# Reading the interface between a nanobody and Maturase K

## The starting design and how it sits

The starting design is a 112-residue nanobody (VHH) that sits mainly against β-strands of its target, Maturase K from Rotaria. The target sequence may represent just one domain of that protein.

Target: MSPNSIIILLIDHFLCTRIQSQQIFREYVAKKDFFNGLKSGEFSIYDRFNRNLLFRLESRYDFLQKAELFAYPQRQIVGSIKNNFVMWLYDSDIQIFDMFYNQWIPGKITRTFPQFLFRYNIQYGNRRLFLEHLPFSFTSEIRDELAPSYVLARIRKRLSSLILPNTYDVQVYTNELPDAIYFLALSALDHNDSILGRSHQNTNGNKQ

Starting nanobody: EVQLVESGGGLVQAGGSLRLSCVASGIISDDDILAWYRQPPGNERDWVATISDDNIFYADSVKGRFTVSRDNAKNTLYLQMNSLEPEDTATYYCWDISDDIWGQGTLVTVSS

Predicted structure:
């Protein structure tokens, strides 16, 4: 084995360990429901093995778009998001049941055009976070504004989403915040993907 | 526009019972998420219970003593409070979580 092969293996190991230097506390697989013509933006959120349903995001129909997050198996409501449609902007109000405090805590998820095209601001109580899409990737990260070097959560869109309903891997690196924040942030991220026409996959099965 | 009005508060002896009502002046759908909160004198508001269309969830401090029910025909949410304790003394609020609308509250005083 050449000295150059040892150096390449050490560099590859160092790069892998640097990416994984933060402890992963929880992992999820979030699967978007097939669009049925009436409800959109619904997700089933499973454990890392894609076997046990842990959360479900369900949409409500009214003149303001609403969705609610349920924890399983009891179907306890643990979050809500109400979208305030504003052209060229994203603006939503969120409510999260924080099980540590046994309280509902308000927040907001917003994005202002144009300087931060793939960045959302997240307010949760007194915490200020941001969700940012990494360039040239299918990955978005959530970080605290006061400690931006630390990743709170990572959301990766699977490549299968190019031809199948969107599926996301969610990795959570903190135990200090409710995971509901990340699932409601995923709703915001996926909503924008639909608006930009990414979900406008033409059914090429029958051409006339 | 939805308005919420609580009623049924009053003075009761420890061990007694009261039923609170929360009447909505607008349309409440089965999809609305409703909650009971209480604010003890000089303290912050405490979560008591949440009702979604299928399930009701209670704070540990009231579980087994308090029961929430809903009458959609009357646009009314109920809180049945049994085995009342002096620590249950508070102003009780109804909250429409879906629309972020609070009632004005009804005072419950439990004497020892």
């Amino acid at each position: 084995m050449s000295p150059n092969s040892i150096i390449i293996l050490l560099i590859d190991h160092f790069l892998c360990t640097r990416i994984q230097s933060q402890q992963i506390f929880r992992e999820y697989v979030a699967k978007k429901d097939f669009f049925n013509g009436l409800k959109s933006g619904e997700f089933s959120i499973y454990d890392r093995f894609n076997r046990n349903l842990l959360f479900r995001l369900e949409s409500r129909y009214d003149f303001l778009q609403k969705a609610e997050l349920f924890a399983y198996p009891q179907r306890q409501i643990v979050g809500s998001i109400k979208n305030n449609f504003v052209m060229w902007l994203y603006d939503s109000d969120i409510q999260i049941f924080d099980m540590f405090y046994n309280q509902w805590i308000p927040g907001k998820i917003t994005r202002t055009f144009p300087q931060f095209l793939f960045r959302y601001n997240i307010q949760y109580g007194n915490r200020r976070l941001f969700l940012e899409h990494l360039p040239f990737s299918f990955t978005s990260e959530i970080r605290d504004e006061l400690a931006p070097s630390y990743v709170l959560a990572r959301i990766r869109k699977r490549l299968s989403s190019l031809i199948l309903p969107n599926t996301y891997d969610v990795q959570v690196y903190t135990n200090e915040l409710p995971d509901a924040i990340y699932f409601l942030a995923l709703s915001a991220l996926d909503h924008n993907d639909s608006i930009l026409g990414r979900s406008h996959q033409n059914t090429n099965g029958n051409k006339q | 526009e939805v308005q919420l009005v609580e009623s049924g508060g009053g003075l009761v002896q420890a061990g007694g019972s009261l039923r609170l009502s929360c009447v909505a002046s607008g349309i409440i759908s089965d999809d609305d998420i409703l909650a009971w909160y209480r604010q003890p004198p000089g303290n912050e508001r405490d979560w008591v219970a949440t009702i979604s269309d299928d399930n009701i969830f209670y704070a540990d401090s009231v579980k087994g003593r308090f029961t929430v029910s809903r009458d959609n025909a009357k646009n009314t949410l109920y809180l049945q409070m049994n085995s009342l304790e002096p620590e249950d003394t508070a102003t009780y609020y109804c909250w429409d979580i879906s629309d972020d609308i609070w009632g004005q509250g009804t005072l419950v005083t439990v004497s020892s």

Residues are numbered sequentially along each chain, without an antibody numbering scheme. All structures and binding effects here are computed predictions, and experiments might show something different.

The nanobody uses its framework as well as its three binding loops, the CDRs. Framework Tyr37 lies against target Trp104 and hydrogen-bonds to that residue's backbone and to target Gln103. The backbone of binder Arg45 also bonds to Gln103, while binder Trp47 rests on target Phe97.

In CDR1, Asp31 meets target Arg60, and Ile33 touches target Glu68 and Ile77. In CDR2, Phe57 lies along target Gln74, Arg75 and Gln76. CDR3 sets Trp95 and Ile97 against target Gln95 and Trp104, and its Asp99 forms a salt bridge with target Lys66.

Each candidate is made from, and compared with, the working design, meaning the best one so far.

## The three loops against the target's strands

What happens when CDR2 takes the swaps S52V+D54G+N55K+F57N?

The combination is predicted to be strongly deleterious, and the starting design stays. Of the replaced residues, only Phe57 packs substantially against the target. Ser52 grazes target Phe70, Asn55 grazes target Gln74 and Arg75, and Asp54 has no steady partner. The candidate has no reliable modelled placement. A new lysine near target Arg75 could be repelled, but no single swap can be blamed.

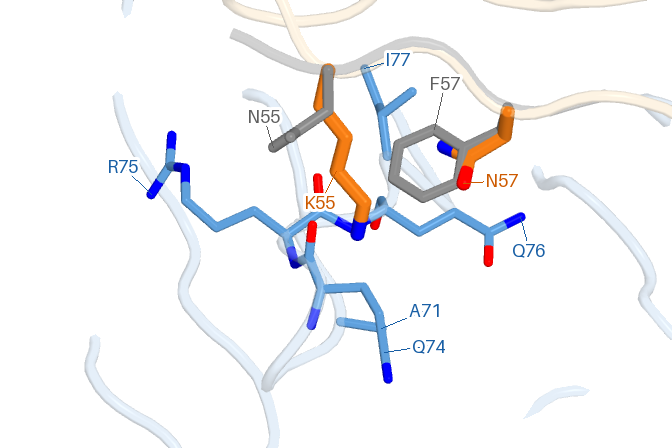
F57N and N55K are overlaid on the earlier pose near target Gln74, Arg75 and Gln76, with old side chains in gray, new ones in orange and target residues in blue. These views use one predicted model apiece and draw its polar contacts as dashes; the text goes by what most predictions agree on, which may be fewer bonds.

How does the design respond to D100N, which turns a CDR3 acid into an amide?

This swap is predicted to be strongly deleterious and is dropped. Binder Asp100 only brushes target Gln95, yet with asparagine the nanobody cannot be placed with confidence. The contacts do not explain so large an effect, though the aspartate might help shape the loop.

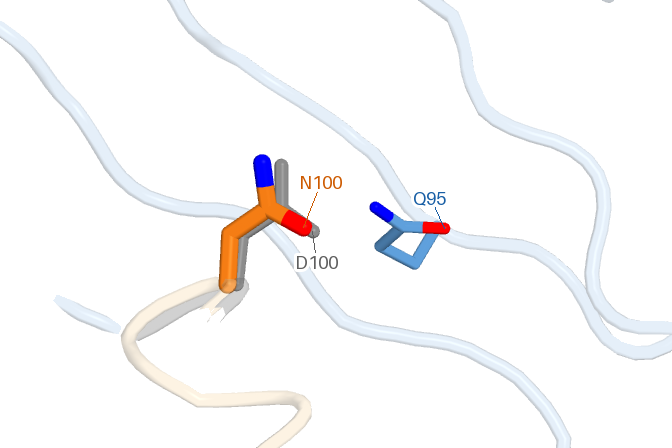
D100N is overlaid on the earlier pose beside target Gln95.

What does I33L do by moving a side-chain branch in CDR1?

It is predicted to be beneficial, and Leu33 enters the working design. The isoleucine touches target Glu68 and Ile77, whereas the leucine keeps only Ile77. The gains appear elsewhere: binder Thr50 hydrogen-bonds to target Trp104, binder Ser52 bonds to target Glu68, and binder Asp99 forms a salt bridge with target Lys82. Leucine's shape may let these polar groups settle more favorably while preserving a hydrophobic contact.

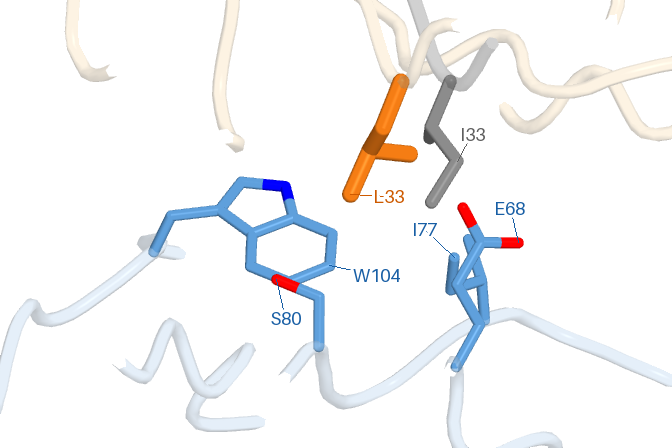
I33L is shown with target Glu68, Ile77, Ser80 and Trp104.

What follows from D99I, which puts a hydrophobic side chain into CDR3?

The predicted effect is strongly deleterious, so Asp99 stays. Its carboxylate pairs with the positive charge of target Lys82, which isoleucine cannot do, and the candidate finds no convincing pose. Losing that charge pair is a likely cause.

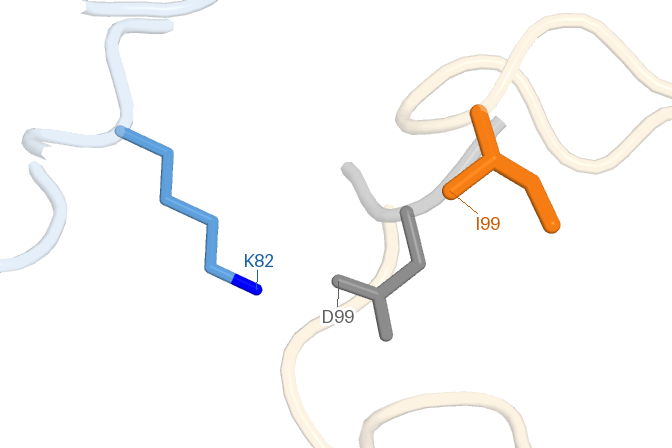
D99I is shown beside target Lys82.

How does I97N, a polar swap in the same loop, fare?

I97N is predicted to be highly deleterious and is not kept. Binder Ile97 joins Trp95 in covering target Gln95 and Trp104, while the asparagine version has no dependable pose. An amide is costly to remove from water, so it probably makes a poor substitute for hydrocarbon against the tryptophan ring.

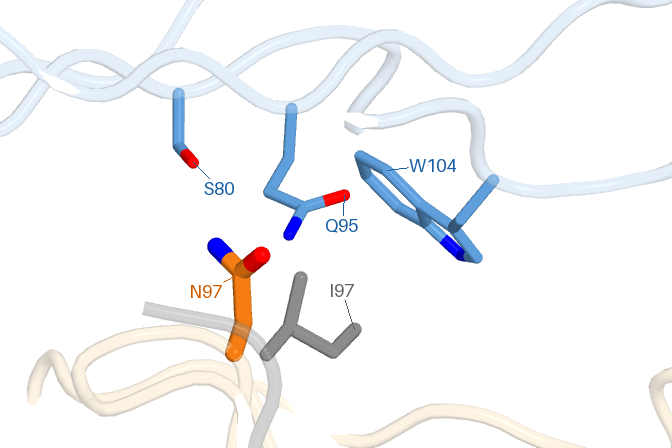
I97N is superimposed on the earlier pose with target Ser80, Gln95 and Trp104.

## CDR2 and CDR1 around target Ile77 and Trp104

What comes of F57Q, which exchanges a CDR2 ring for a flexible amide?

The swap is predicted to be beneficial and is carried forward with Leu33. Where Phe57 spans target Gln74, Arg75 and Gln76, Gln57 touches only Gln76, and binder Asn55 now rests against Arg75. This polar stretch may suit glutamine better, or removing the ring may give Asn55 room to approach.

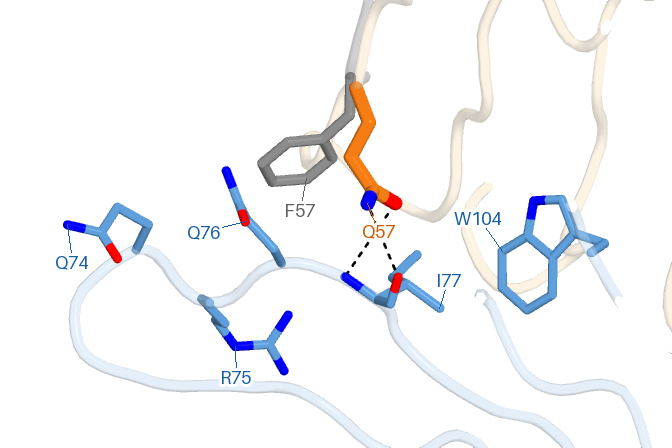
F57Q is shown along target Gln74, Arg75, Gln76 and Ile77.

What is the effect of T50W+S52I+N55L+D99Q, across CDR2 and CDR3?

Together these swaps are predicted to be strongly deleterious, and none is retained. In the working design, Thr50 hydrogen-bonds to target Trp104, Ser52 bonds to target Glu68, Asn55 touches target Arg75, and Asp99 pairs with target Lys66 and Lys82. The candidate removes both hydroxyls and the charge, and no trustworthy pose emerges. Lost polar contacts and added bulk could each contribute.

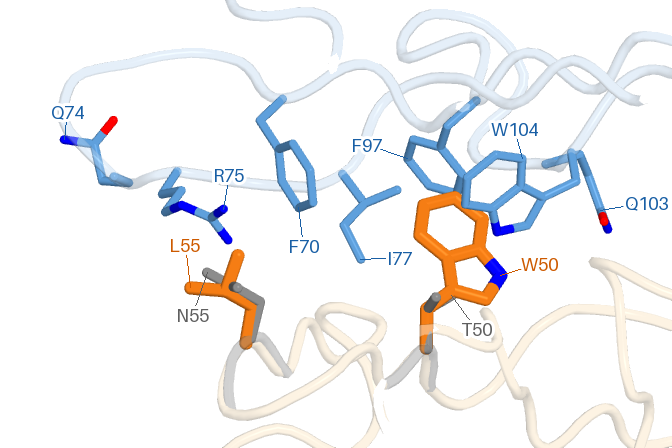
N55L and T50W are overlaid on the earlier pose near target Arg75, Ile77, Phe97 and Trp104.

What happens with the single CDR2 swap T50F?

It is predicted to be severely deleterious, so threonine remains. Binder Thr50 both touches target Trp104 and hydrogen-bonds to it, whereas the Phe50 candidate cannot be positioned reliably. Phenylalanine lacks the hydroxyl and may be too large for the space.

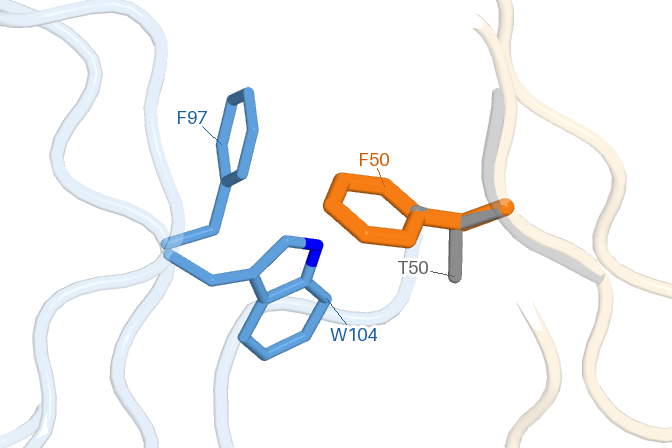
T50F is superimposed on the earlier pose beside target Phe97 and Trp104.

How is an aromatic ring received in CDR1, through L33F?

The prediction is beneficial, and Phe33 joins the working design. Leucine touches only target Ile77, while phenylalanine also reaches Glu68 and Phe70, plausibly filling the space more fully.

The surrounding contacts rearrange too. Binder Ser52 trades its bond to target Glu68 for one to the Ile77 backbone and touches Gln76. Target Arg75 loses binder Asn55 but gains a salt bridge with binder Asp53, and binder Asp99 loses its bridge to target Lys82.

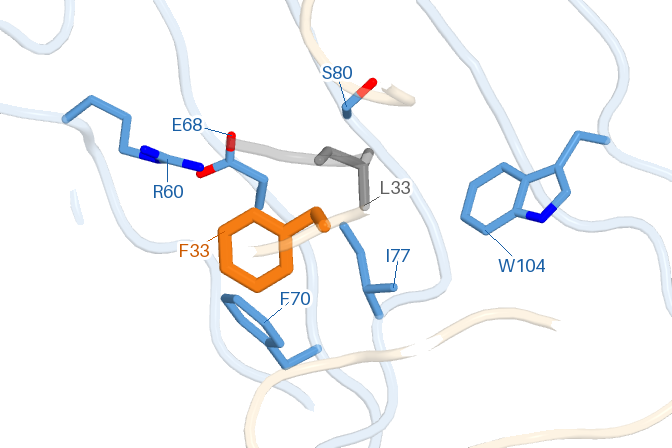
L33F is shown among target Glu68, Phe70 and Ile77.

## CDR3 and the surface around target Glu68

What does D100T do by placing a small, branched alcohol in CDR3?

This candidate is predicted to be strongly deleterious and is set aside. Binder Asp100 again has only glancing contact with target Gln95, and threonine leaves the pose uncertain. Since asparagine fares similarly, the negative charge may matter in a way that direct contacts do not reveal.

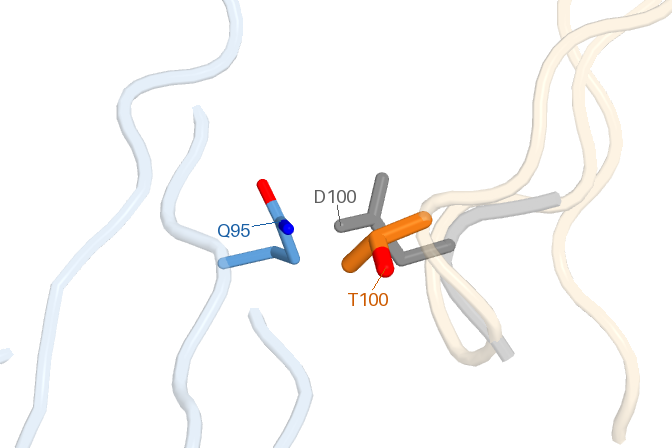
D100T is overlaid on the earlier pose next to target Gln95.

What results from S98Y, which enlarges a CDR3 side chain while keeping a hydroxyl?

S98Y is predicted to be roughly neutral, leaving the working design unchanged. Like serine, Tyr98 hydrogen-bonds to target Glu68. It also lies against target Lys66, Glu68, Ser80 and Lys82 and bonds to the Ala67 backbone.

However, the pose shifts. Binder Phe33 leaves target Glu68 and Phe70 for Ser80 and Trp104, while binder Ser52 loses target Gln76 and bonds to Arg60. The gains and losses may cancel.

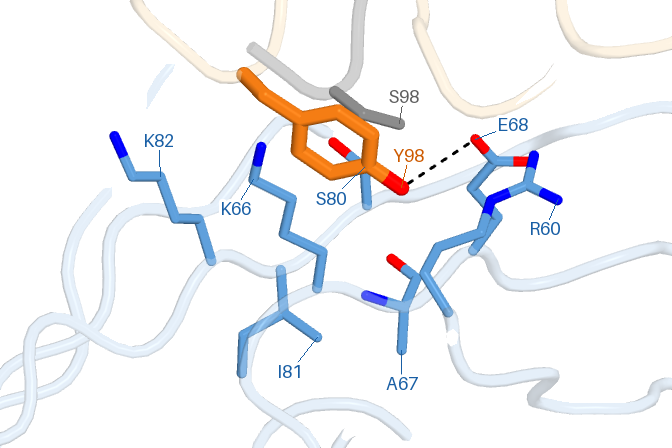
S98Y is shown with target Lys66, Ala67, Glu68, Ser80 and Lys82.

How does D31Q+F33L+D53G+S98Y fare, with swaps in all three loops?

The set is predicted to be beneficial and becomes the working design. Gln31 reaches target Arg60, where Asp31 by now has no steady contact. Leu33 touches target Glu68 and Ile77 but not Phe70, and Gly53 gives up the salt bridge to target Arg75. Tyr98 spreads over target Lys66, Glu68, Ser80 and Lys82, keeping the hydrogen bond to Glu68.

Binder Ser52 leaves target Gln76 and Ile77 to bond with Glu68 again. Target Ile77 instead receives packing from binder Asn55 and a backbone hydrogen bond from binder Gln57. The smaller Leu33 may help accommodate Tyr98, but the credit belongs to the set as a whole.

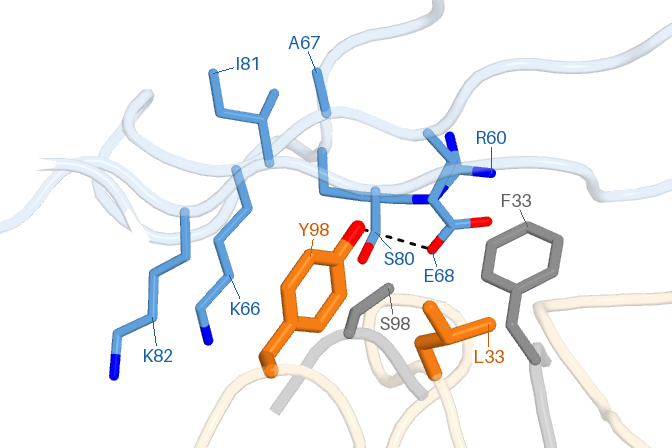
S98Y and F33L are shown with target Lys66, Glu68, Ser80 and Lys82.

What happens when Q31D+L33I+Q57F+Y98S restores four starting residues?

The reversal is predicted to be strongly deleterious and is discarded. It replaces the side chains touching target Arg60, Gln76, Ile77 and the patch around Glu68, and no credible pose remains. Their separate contributions are unresolved. This candidate differs from the start only by D53G, so that glycine alone seems unable to account for the progress.

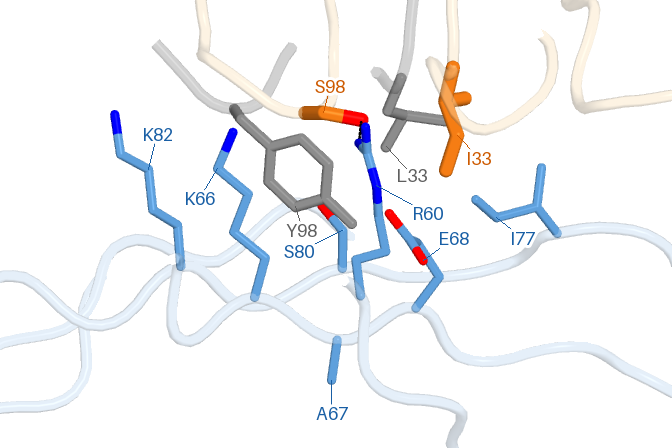
Y98S and L33I are shown near target Lys66, Glu68, Ile77 and Lys82.

What does a positive charge in CDR3 do, introduced by Y98K?

A strongly deleterious effect is predicted, and Tyr98 stays. The tyrosine covers target Lys66, Ser80 and Lys82 while bonding to Glu68, but the lysine candidate has no well-defined placement. Although lysine could in principle pair with Glu68, it lacks the flat ring and may be repelled by the target's lysines.

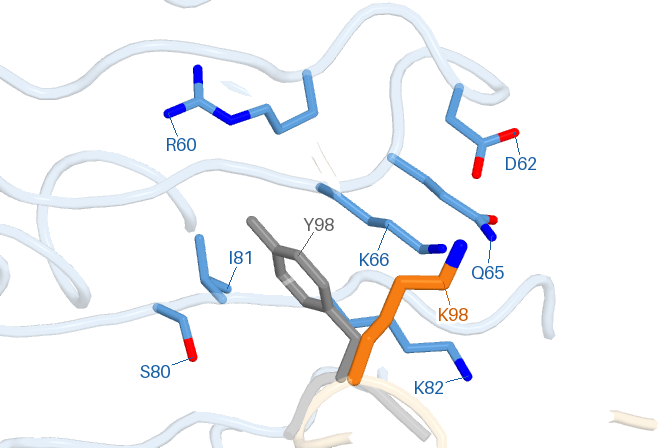
Y98K is overlaid on the earlier pose near target Lys66, Ser80 and Lys82.

What about a negative charge there, with Y98E?

This too is predicted to be strongly deleterious and is not adopted. Binder Glu98 still touches target Lys66 and Ser80, but it loses the packing with Glu68 and Lys82 and the hydrogen bond to Glu68. It also sits close to that target acid, probably causing repulsion. A new salt bridge from binder Asp99 to target Lys66 does not compensate. This patch of mixed charge seems to prefer an uncharged ring to either charged side chain.

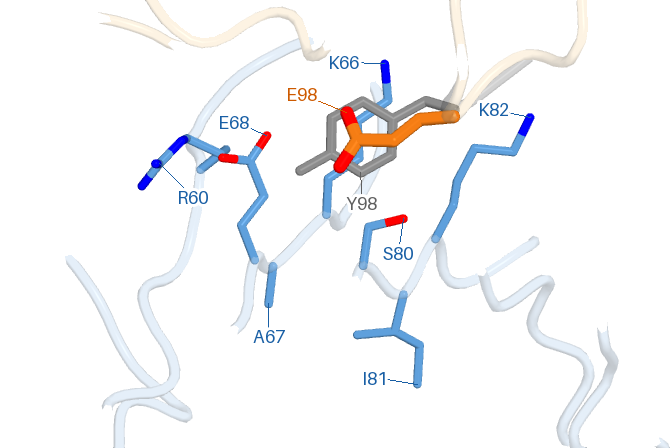
Y98E is shown among target Lys66, Glu68, Ser80 and Lys82.

How does S52D fare, turning a CDR2 hydroxyl into a carboxylate?

The swap is predicted to be highly deleterious, so serine is retained. Binder Ser52 hydrogen-bonds to both target Arg60 and Glu68. Aspartate gains a salt bridge with Arg60 and touches target Ile77, but brings its charge close to Glu68. Binder Gln31, Asn55 and Tyr98 also lose their packing with target Arg60, Ile77 and Lys82, respectively. A hydroxyl can both donate and accept hydrogen bonds, which probably suits a position between opposite charges.

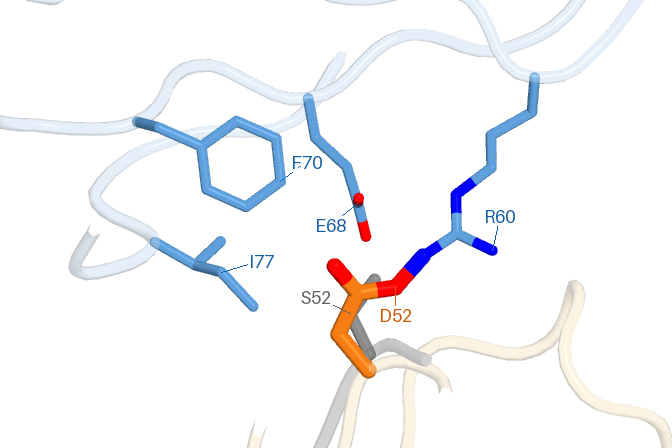
S52D is shown with target Arg60, Glu68, Phe70 and Ile77.

## The whole interface

The best design overall carries D31Q+I33L+D53G+F57Q+S98Y relative to the start. Together these swaps are predicted to be strongly beneficial, and the interface is modelled with confidence.

Final nanobody: EVQLVESGGGLVQAGGSLRLSCVASGIISDQDLLAWYRQPPGNERDWVATISGDNIQYADSVKGRFTVSRDNAKNTLYLQMNSLEPEDTATYYCWDIYDDIWGQGTLVTVSS

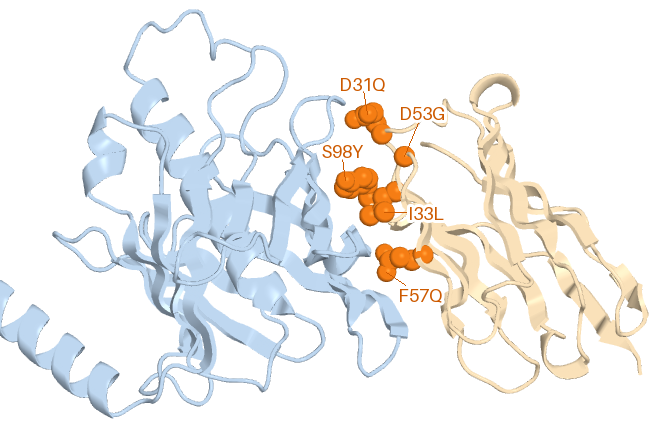
The final complex is shown with the target in pale blue, the binder in pale orange and the side chains that differ from the start as orange spheres.

The predictions favor a binder that surrounds target Trp104 with aromatic Tyr37 and Trp95, a hydrophobic side chain at 97 and a small hydroxyl-bearing one at 50. Binder Arg45 and Trp47 extend this surface to target Gln103, Phe97 and Asn102. Positions 37, 45, 47 and 95 are never varied, so their importance is inferred from contacts alone.

Around target Glu68 and Ile77, the favored binder has leucine or phenylalanine at 33 and uncharged polar residues at 52, 55 and 57. Tyr98 covers the neighboring patch of mixed charge, though it is neutral when introduced alone and improves the design in company with Gln31, Leu33 and Gly53. Aspartate is favored at binder 99, facing the target's lysines, and at 100, for reasons the contacts leave open.

The predictions argue against a bulky ring at binder 50, a polar amide at 97, either charge at 98, an acid at 52, and removing either aspartate at 99 or 100. Where the target's positive and negative groups lie side by side, they favor uncharged hydrogen-bonding partners over an added charge.